The target is a 1-acyl-sn-glycerol-3-phosphate acyltransferase from Hyphomicrobiales, an enzyme of phospholipid synthesis. The site lies on a helix near its C-terminus, the tail that follows and a neighbouring loop.

Target sequence: MRQAIRLFFRLSGFFAALAVLAPPQLVLMHVPRWRFALPLIFFRFMLAILSVRTSVTGPLPERGRKSGTLLVANHVSWFDIALIGSVLPVSFMAKSEVKTWPLFGQLACLNNTLFVTRRRGRHTLHETDDLAARLLKGEIVVLFAEGTSSDGLRVLPFKSSFLSVSEGNGDICVQAMSLAYTSRHNLALGRRQRMAYGWIGDMTLVPHFLSIFAGPPLGVDLVFHQALPHHLASDRKVLAQALHWQVSHGLDGVMRGAAHSVPAPDFERS

The binder is a nanobody that starts as: QVQLQESGGGLVQAGGSLRLSCAASGSTSIPSYMGWYRQAPGKQREFVAISAQGPPAYAGSVKGRFTISRDNAKNTVYLQMNSLEPEDTAVYYCNVNAGDRMYWGQGTQVTVSA

Computed backbone of the complex, before any changes:
């Protein structure tokens, strides 16, 4: 009963905010200076009605750079998008199939999403160029480098395919962050509960969306780490290693009860 | 479960040297990285050095003075600390990532007297 009432009011607030913000966003999404303003407001409102508390630690990516920032994160859930989007004016990457999803496809388009195709043979060449174009225009683009969602208790190995965007583009900043769901109803999430927040496939999206909207208050930590030195861009595997190290230590710090920004490891040049 | 045994700490005068060791046991996998952190009283734990599958990395405050090395046959990481300064006084912790999991040692005290 109480869960159904909570769900109803939160869904009503969600769609009311869309009704107010989506029409002007249809215009502003085409104006580079303002295309992130309304999404930021929407995500902050969304977290407020969902009773989500965020703790932000460490240096945020610099806004307004000539060349943007590749922001590399671990990935637990689709809700990571709302969490990160509430803090920063960022673009996300999504599979092109997402365009066809009811409601979520339209929301992704309004949120300036970079759509990528996971076809063998050609996806890394064209998609890396598309990512580079966004970054060279000064955008902050989030890359979930695990390539899939995790249980939120560990950081899976990072895929380096999109990290090649920084090779030959020395002005692009590469920075890591760690994301952790630390409490629900002021209690730490259990392993099974964290796996229920995992974004494993499209069959779990709608039930997972509804469970977030019906659920109790949620606590989340976002930990931003020191930006990596530009010389690591020449070796994407070393870059992936440095990023994974930062994200893993950031997550470990949160799990030990003390969020802290992880310094940039200055791996020696060859 | 992986167990970490740290050794080599102690008291030394400024300008002196120490060598820390950390042996990892209880794992059949080679760690993806092994490293050292330190925590001075009243301060946050800070990164010192990391050895991974490529060149090592150091915190700026210790670069040139400290050298990390590892012996993969023994799953042991070493930290050679030269030209020690009183600011290096801290508890030094071994850190290992093996099997996508993070492990920490109990720490060894390093004290550098003026």
């Amino acid at each position: 009963m109480r869960q159904a009432i909570r769900l109803f009011f939160r869904l009503s607030g969600f769609f009311a905010a869309l009704a107010v913000l989506a029409p002007p966003q249809l215009v502003l999404m085409h104006v580079p200076r303002w295309r992130f303003a309304l999404p930021l407001i929407f995500f902050r409102f969304m977290l407020a009605i969902l009773s989500v508390r965020t703790s932000v630690t460490g240096p945020l990516p610099e806004r307004g750079r000539k060349s943007g920032t590749l922001l590399v994160a671990n990935h637990v859930s689709w809700f990571d998008i709302a969490l990160i989007g509430s803090v920063l004016p960022v673009s996300f990457m999504a599979k092109s199939e997402v365009k066809t999803w009811p409601l979520f496809g339209q929301l992704a388009c309004l949120n300036n999403t970079l759509f990528v195709t996971r076809r063998r043979g050609r996806h890394t060449l064209h998609e890396t160029d598309d990512l580079a174009a966004r970054l060279l225009k000064g955008e902050i683009v989030v890359l979930f480098a695990e390539g899939t969602s995790s249980d939120g208790l560990r950081v899976l190995p990072f895929k380096s395919s999109f990290l090649s965007v920084s090779e030959g583009n020395g002005d692009i900043c590469v920075q890591a962050m760690s994301l952790a769901y630390t409490s629900r109803h002021n209690l730490a999430l259990g392993r099974r509960q964290r796996m229920a927040y995992g974004w494993i496939g499209d069959m779990t999206l709608v039930p997972h969306f509804l469970s977030i909207f019906a659920g109790p208050p949620l606590g989340v930590d976002l930990v931003f780490h020191q930006a990596l030195p530009h010389h690591l861009a020449s070796d994407r595997k070393v870059l992936a290693q440095a990023l994974h190290w930062q994200v893993s230590h950031g997550l470990d710090g949160v799990m030990r009860g003390a969020a802290h920004s992880v310094p940039a490891p200055d791996f020696e040049r060859s | 479960q992986v167990q970490l045994q740290e050794s080599g700490g102690g008291l030394v005068q400024a300008g002196g040297s120490l060598r820390l060791s950390c042996a990892a046991s209880g794992s059949t996998s080679i760690p993806s990285y092994m490293g050292w952190y330190r925590q001075a009283p009243g301060k946050q734990r800070e990164f010192v050095a990391i050895s991974a599958q490529g060149p090592p990395a150091y915190a700026g405050s210790v670069k040139g003075r400290f050298t990390i090395s590892r012996d993969n046959a023994k799953n042991t990481v070493y930290l050679q600390m030269n030209s020690l300064e009183p600011e290096d006084t801290a508890v030094y912790y071994c850190n290992v990532n093996a099997g996508d999991r993070m492990y920490w040692g109990q720490g060894t005290q390093v004290t550098v007297s003026a």

Numbering is sequential along each chain and follows no antibody scheme. Every structure and binding effect described here is computed, not measured. Each trial alters the parent sequence, meaning the best design so far.

## Trial 1: N97F

Problem: Asn97, in the binder's CDR3 loop, only brushes target Ser248. Does N97F impair binding?

Solution: Yes, predicted binding is severely impaired, and the parent sequence stays. The variant has no reliable pose, so contacts cannot explain the loss, though the ring may be too bulky here.

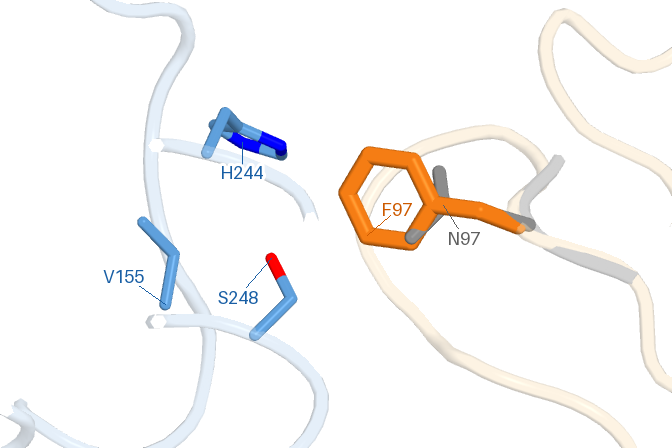
N97F laid onto the parent's pose, with the old side chain gray, the new one orange and target Val155, His244 and Ser248 blue. In every panel, a dashed line is a polar contact in that particular model; only those that persist from model to model count as bonds in the text.

## Trial 2: N95Y

Problem: CDR3 Asn95 hydrogen-bonds to target His249. If the binder carried N95Y, would its binding get stronger?

Solution: No, it is predicted to weaken greatly, so Asn95 stays. The variant cannot be placed with confidence. Tyrosine is plausibly too long to reproduce the short amide's hydrogen bond.

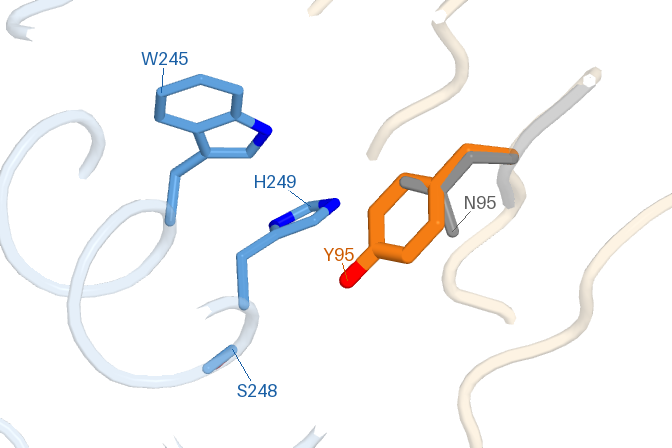
N95Y laid onto the parent's pose, beside target Trp245, Ser248 and His249.

## Trial 3: A52S and M102F

Problem: CDR2 Ala52 rests against target Phe267, and CDR3 Met102 against target Ser248, His249 and Asp252. Predict the consequence of A52S with M102F for target engagement.

Solution: Much weaker engagement is predicted, and both changes are dropped. The pose is uncertain. Serine may suit an aromatic neighbour poorly, or a rigid ring may fit worse than flexible methionine, but neither is tested alone.

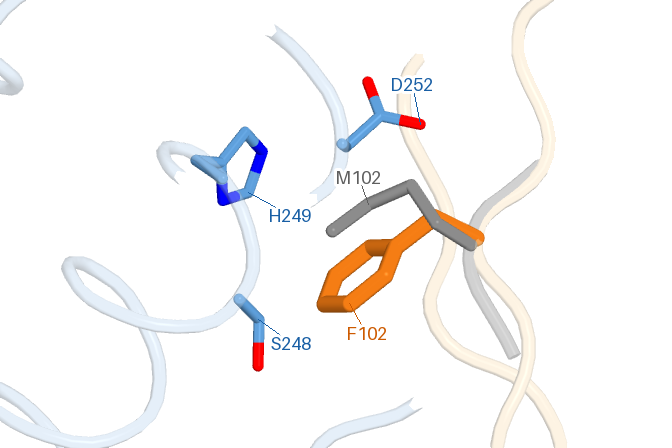
M102F laid onto the parent's pose, beside target Ser248, His249 and Asp252.

## Trial 4: Q53A and D100Y

Problem: CDR2 Gln53 grazes target Gln241, while CDR3 Asp100 lightly touches target Arg154, Val155 and Pro157. Do Q53A and D100Y make the binder stickier?

Solution: No, it is modelled as less sticky, and neither change is kept. No dependable pose shows why. Losing a negative charge near target Arg154 is one possibility, but the two effects cannot be separated.

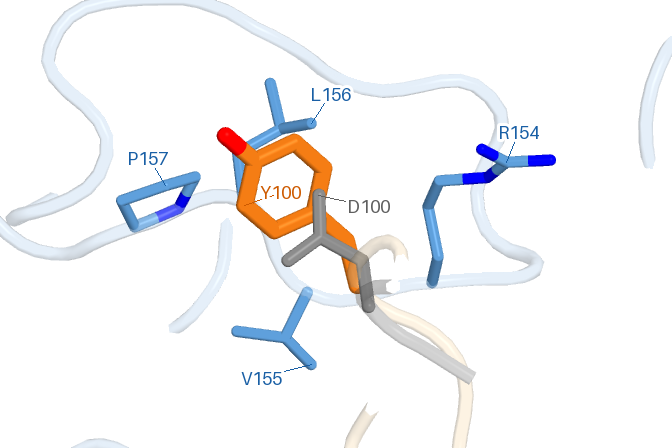
D100Y with target Arg154, Val155, Leu156 and Pro157.

## Trial 5: Y33V and M102S

Problem: CDR1 Tyr33 lies against target Trp245 and His249, and binder Met102 against target Ser248, His249 and Asp252. Would Y33V with M102S be considered affinity-maturing?

Solution: No, the pair sharply erodes predicted affinity and is discarded. The placement is unreliable, but shortening both side chains probably removes packing against the helix.

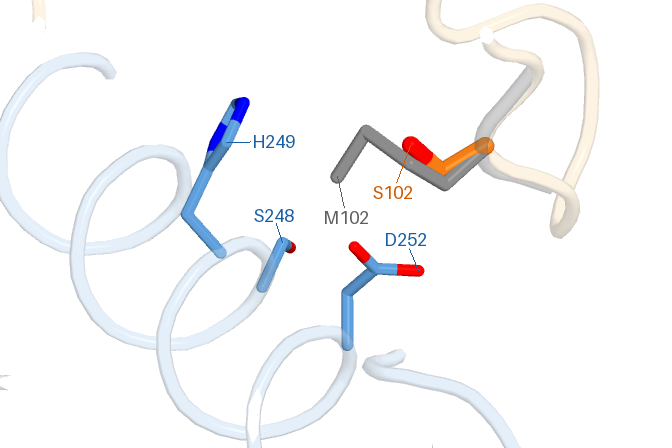
M102S laid onto the parent's pose, near target Ser248, His249 and Asp252.

## Trial 6: G54D

Problem: CDR2 Gly54 makes only glancing contact with target Gln241. Does G54D impair binding?

Solution: Yes, computed binding is badly impaired, and the parent sequence stands. Without a trustworthy pose the cause is open, although partly burying a carboxylate could be costly.

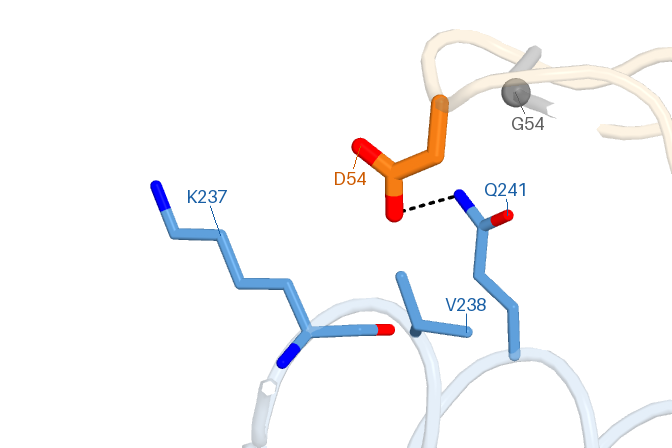
G54D with target Lys237, Val238 and Gln241.

## Trial 7: P55L

Problem: CDR2 Pro55 sits against target Glu268. If the binder carried P55L, would its binding get stronger?

Solution: Yes, it is predicted to get stronger, and P55L enters the parent sequence. Leu55 nestles against target Val238, Phe267 and Ser270. Elsewhere, binder Tyr33 gains a hydrogen bond to target His244, and binder Gln53 and Asp100 settle against target Gln241 and Arg154, respectively. Leucine probably reaches a hydrophobic patch between helix and tail that proline cannot.

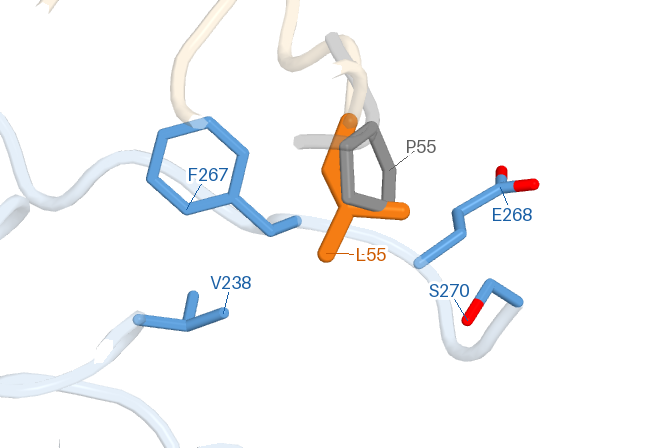
P55L with target Val238, Phe267, Glu268 and Ser270.

## Trial 8: P56I

Problem: In this parent sequence, CDR2 Pro56 only skims target Asp266, Phe267 and Glu268. Predict the consequence of P56I for target engagement.

Solution: Much stronger engagement is predicted, and P56I is carried forward. Ile56 touches target Ser270 and forms a backbone-to-backbone hydrogen bond with target Glu268, while binder Gly54 forms another with Ser270. Binder Tyr33 and Leu55 gain packing against target His249 and Gln241, respectively. Hydrogen bonds to target His244 and Trp245 are lost, as is the packing of binder Gln53.

Unlike proline, isoleucine has a backbone NH, and it favors an extended chain. Both features may help CDR2 pair with the target's tail.

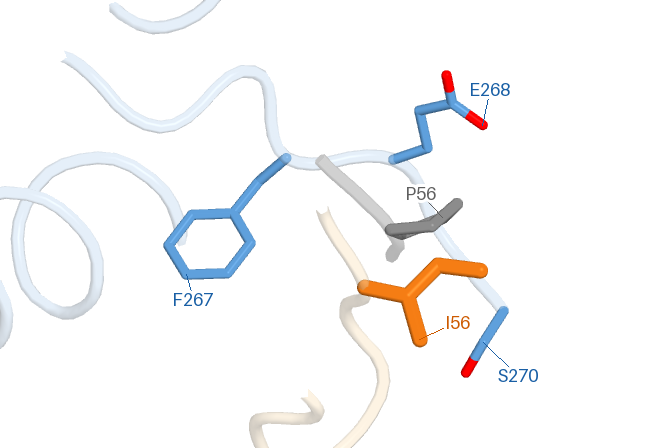
P56I with target Phe267, Glu268 and Ser270.

## Trial 9: Y33F and G54L

Problem: Binder Tyr33 contacts target Trp245 and His249, and binder Gly54 pairs its backbone with target Ser270. Do Y33F and G54L make the binder stickier?

Solution: Yes, it is modelled as stickier, and both changes join the parent sequence. Phe33 keeps the aromatic contacts and adds target Ser248. Leu54 retains the Ser270 bond, leans on target Lys237 and Gln241, and makes a backbone hydrogen bond to Gln241, as does binder Gln53. Binder Phe47 and Leu55 reach target Pro265 and Ala242, respectively, although some packing against target Phe267 and Arg269 is lost. Fuller coverage of the helix may explain the gain, but neither change can take sole credit.

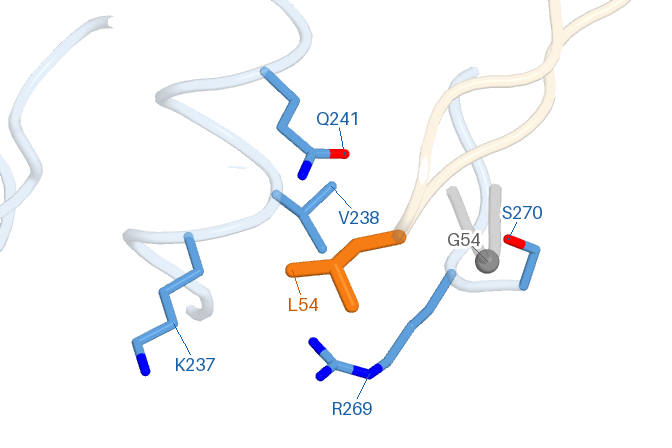
G54L with target Lys237, Val238, Gln241, Arg269 and Ser270.

## Trial 10: Q53L and L55R

Problem: The backbone of binder Gln53 hydrogen-bonds to target Gln241. Binder Leu55 contacts target Val238, Gln241, Ala242 and Phe267, with a backbone hydrogen bond to Ser270. Would Q53L with L55R be considered affinity-maturing?

Solution: No, predicted affinity falls steeply, and the pair is dropped. Leu53 hardly reaches Gln241. Arg55 keeps Val238 and Phe267 and bonds to the backbone of target Glu268, but loses Gln241 and Ala242. Binder Leu54 and Ile56 also lose their hold on target Ser270. A charge in the hydrophobic patch may unsettle the loop, though Q53L could contribute.

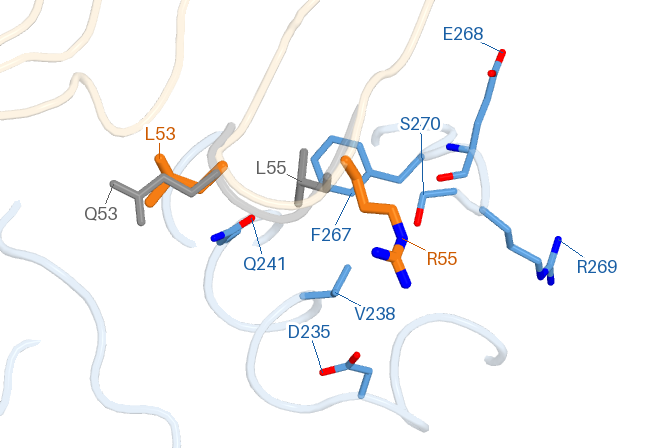
Q53L and L55R with target residues including Val238, Gln241, Phe267 and Glu268.

## Trial 11: A57F

Problem: CDR2 Ala57 tucks against target Pro265 and Phe267. Does A57F impair binding?

Solution: Yes, predicted binding is impaired, so Ala57 stays. Phe57 keeps both contacts and adds target Trp245 and Asp266, but binder Phe47 loses Pro265. The ring may crowd a space that is already well filled, so touching more residues need not mean a better fit.

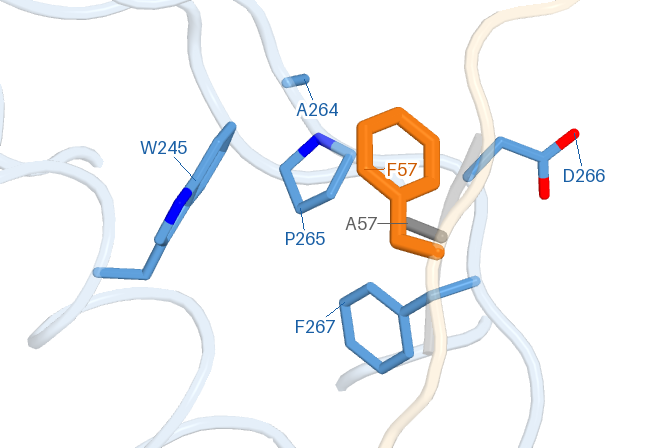
A57F with target Trp245, Ala264, Pro265, Asp266 and Phe267.

## Trial 12: L55Q

Problem: Binder Leu55 sits among target Val238, Gln241, Ala242 and Phe267. If the binder carried L55Q, would its binding get stronger?

Solution: No, it is expected to weaken greatly, and Leu55 stays. Gln55 holds only Val238 and Phe267. Binder Ile50 gains Phe267, but binder Phe33, Phe47 and Gln53 lose contacts. Glutamine is close to leucine in size, which suggests that its polarity is the trouble.

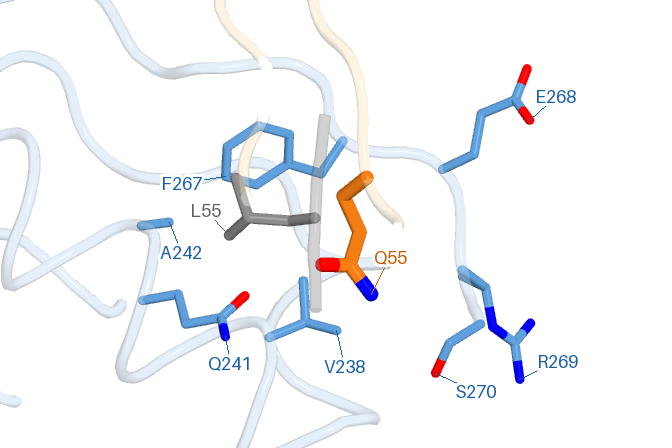
L55Q with target residues including Val238, Gln241, Ala242 and Phe267.

## Trial 13: L55R

Problem: Binder Leu55 bridges the target's helix, at Val238 and Ala242, and its tail, at Phe267. Predict the consequence of L55R alone for target engagement.

Solution: Far weaker engagement is predicted, and the parent sequence stands. Arg55 forms a salt bridge with target Asp235 and still touches Val238 and Phe267. However, it loses Gln241 and Ala242, and binder Gln53 and Leu54 lose backbone hydrogen bonds. L55R is thus harmful even without Q53L, probably because the salt bridge cannot repay the lost hydrophobic fit.

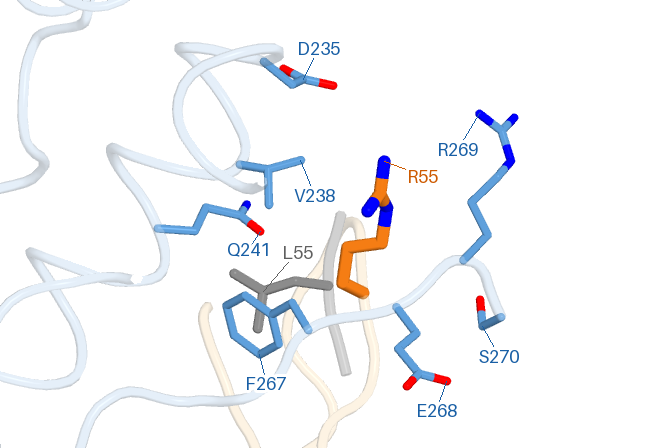
L55R with target residues including Asp235, Val238, Gln241 and Phe267.

## Trial 14: S32T and G99M

Problem: CDR1 Ser32 grazes target His244, and CDR3 Gly99 grazes target Arg154. Do S32T and G99M make the binder stickier?

Solution: No, it is modelled as about equally sticky, and neither change is kept. Thr32 still only brushes His244, and Met99 finds no lasting contact. Both positions seem peripheral.

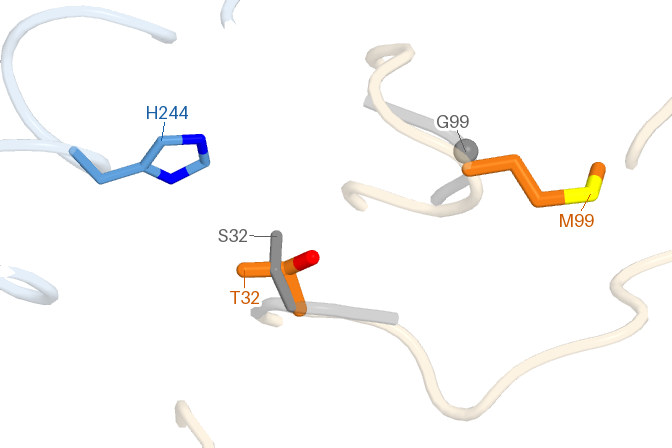
S32T and G99M with target His244.

## What this target wants

The best design carries Y33F, G54L, P55L and P56I, and is predicted to bind far better than the start, with a confidently modelled interface.

Final sequence: QVQLQESGGGLVQAGGSLRLSCAASGSTSIPSFMGWYRQAPGKQREFVAISAQLLIAYAGSVKGRFTISRDNAKNTVYLQMNSLEPEDTAVYYCNVNAGDRMYWGQGTQVTVSA

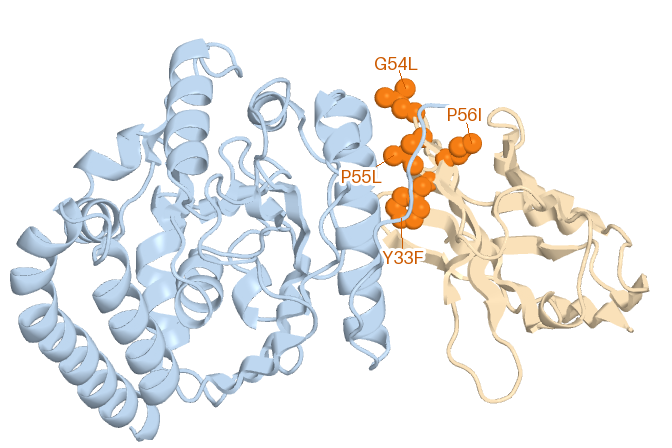
The final complex, with the target pale blue, the binder pale orange and side chains that differ from the start as orange spheres.

The predictions favor a hydrophobic CDR2 that spans the target's helix and tail. Leucine at binder position 55 fits against target Val238, Ala242 and Phe267, and outperforms proline, glutamine and arginine. Isoleucine suits position 56, where the backbone pairs with target Glu268. Binder Leu54 and Phe33 are favored as a pair, and small alanine beats phenylalanine at 57.

Around target Trp245 and His249, the favored design keeps an aromatic cluster of binder Phe33, Tyr37, Phe47 and Trp104, along with the short hydrogen-bonding Asn95 and flexible Met102. At the edges, binder Lys63 forms salt bridges with target Asp266 and Glu268, and binder Arg101 with target Asp151, though no trial tests these.

The predictions argue against aspartate at binder position 54, polar or charged side chains at 55, large rings at 57, 95 or 97, and shrinking 33 and 102 together.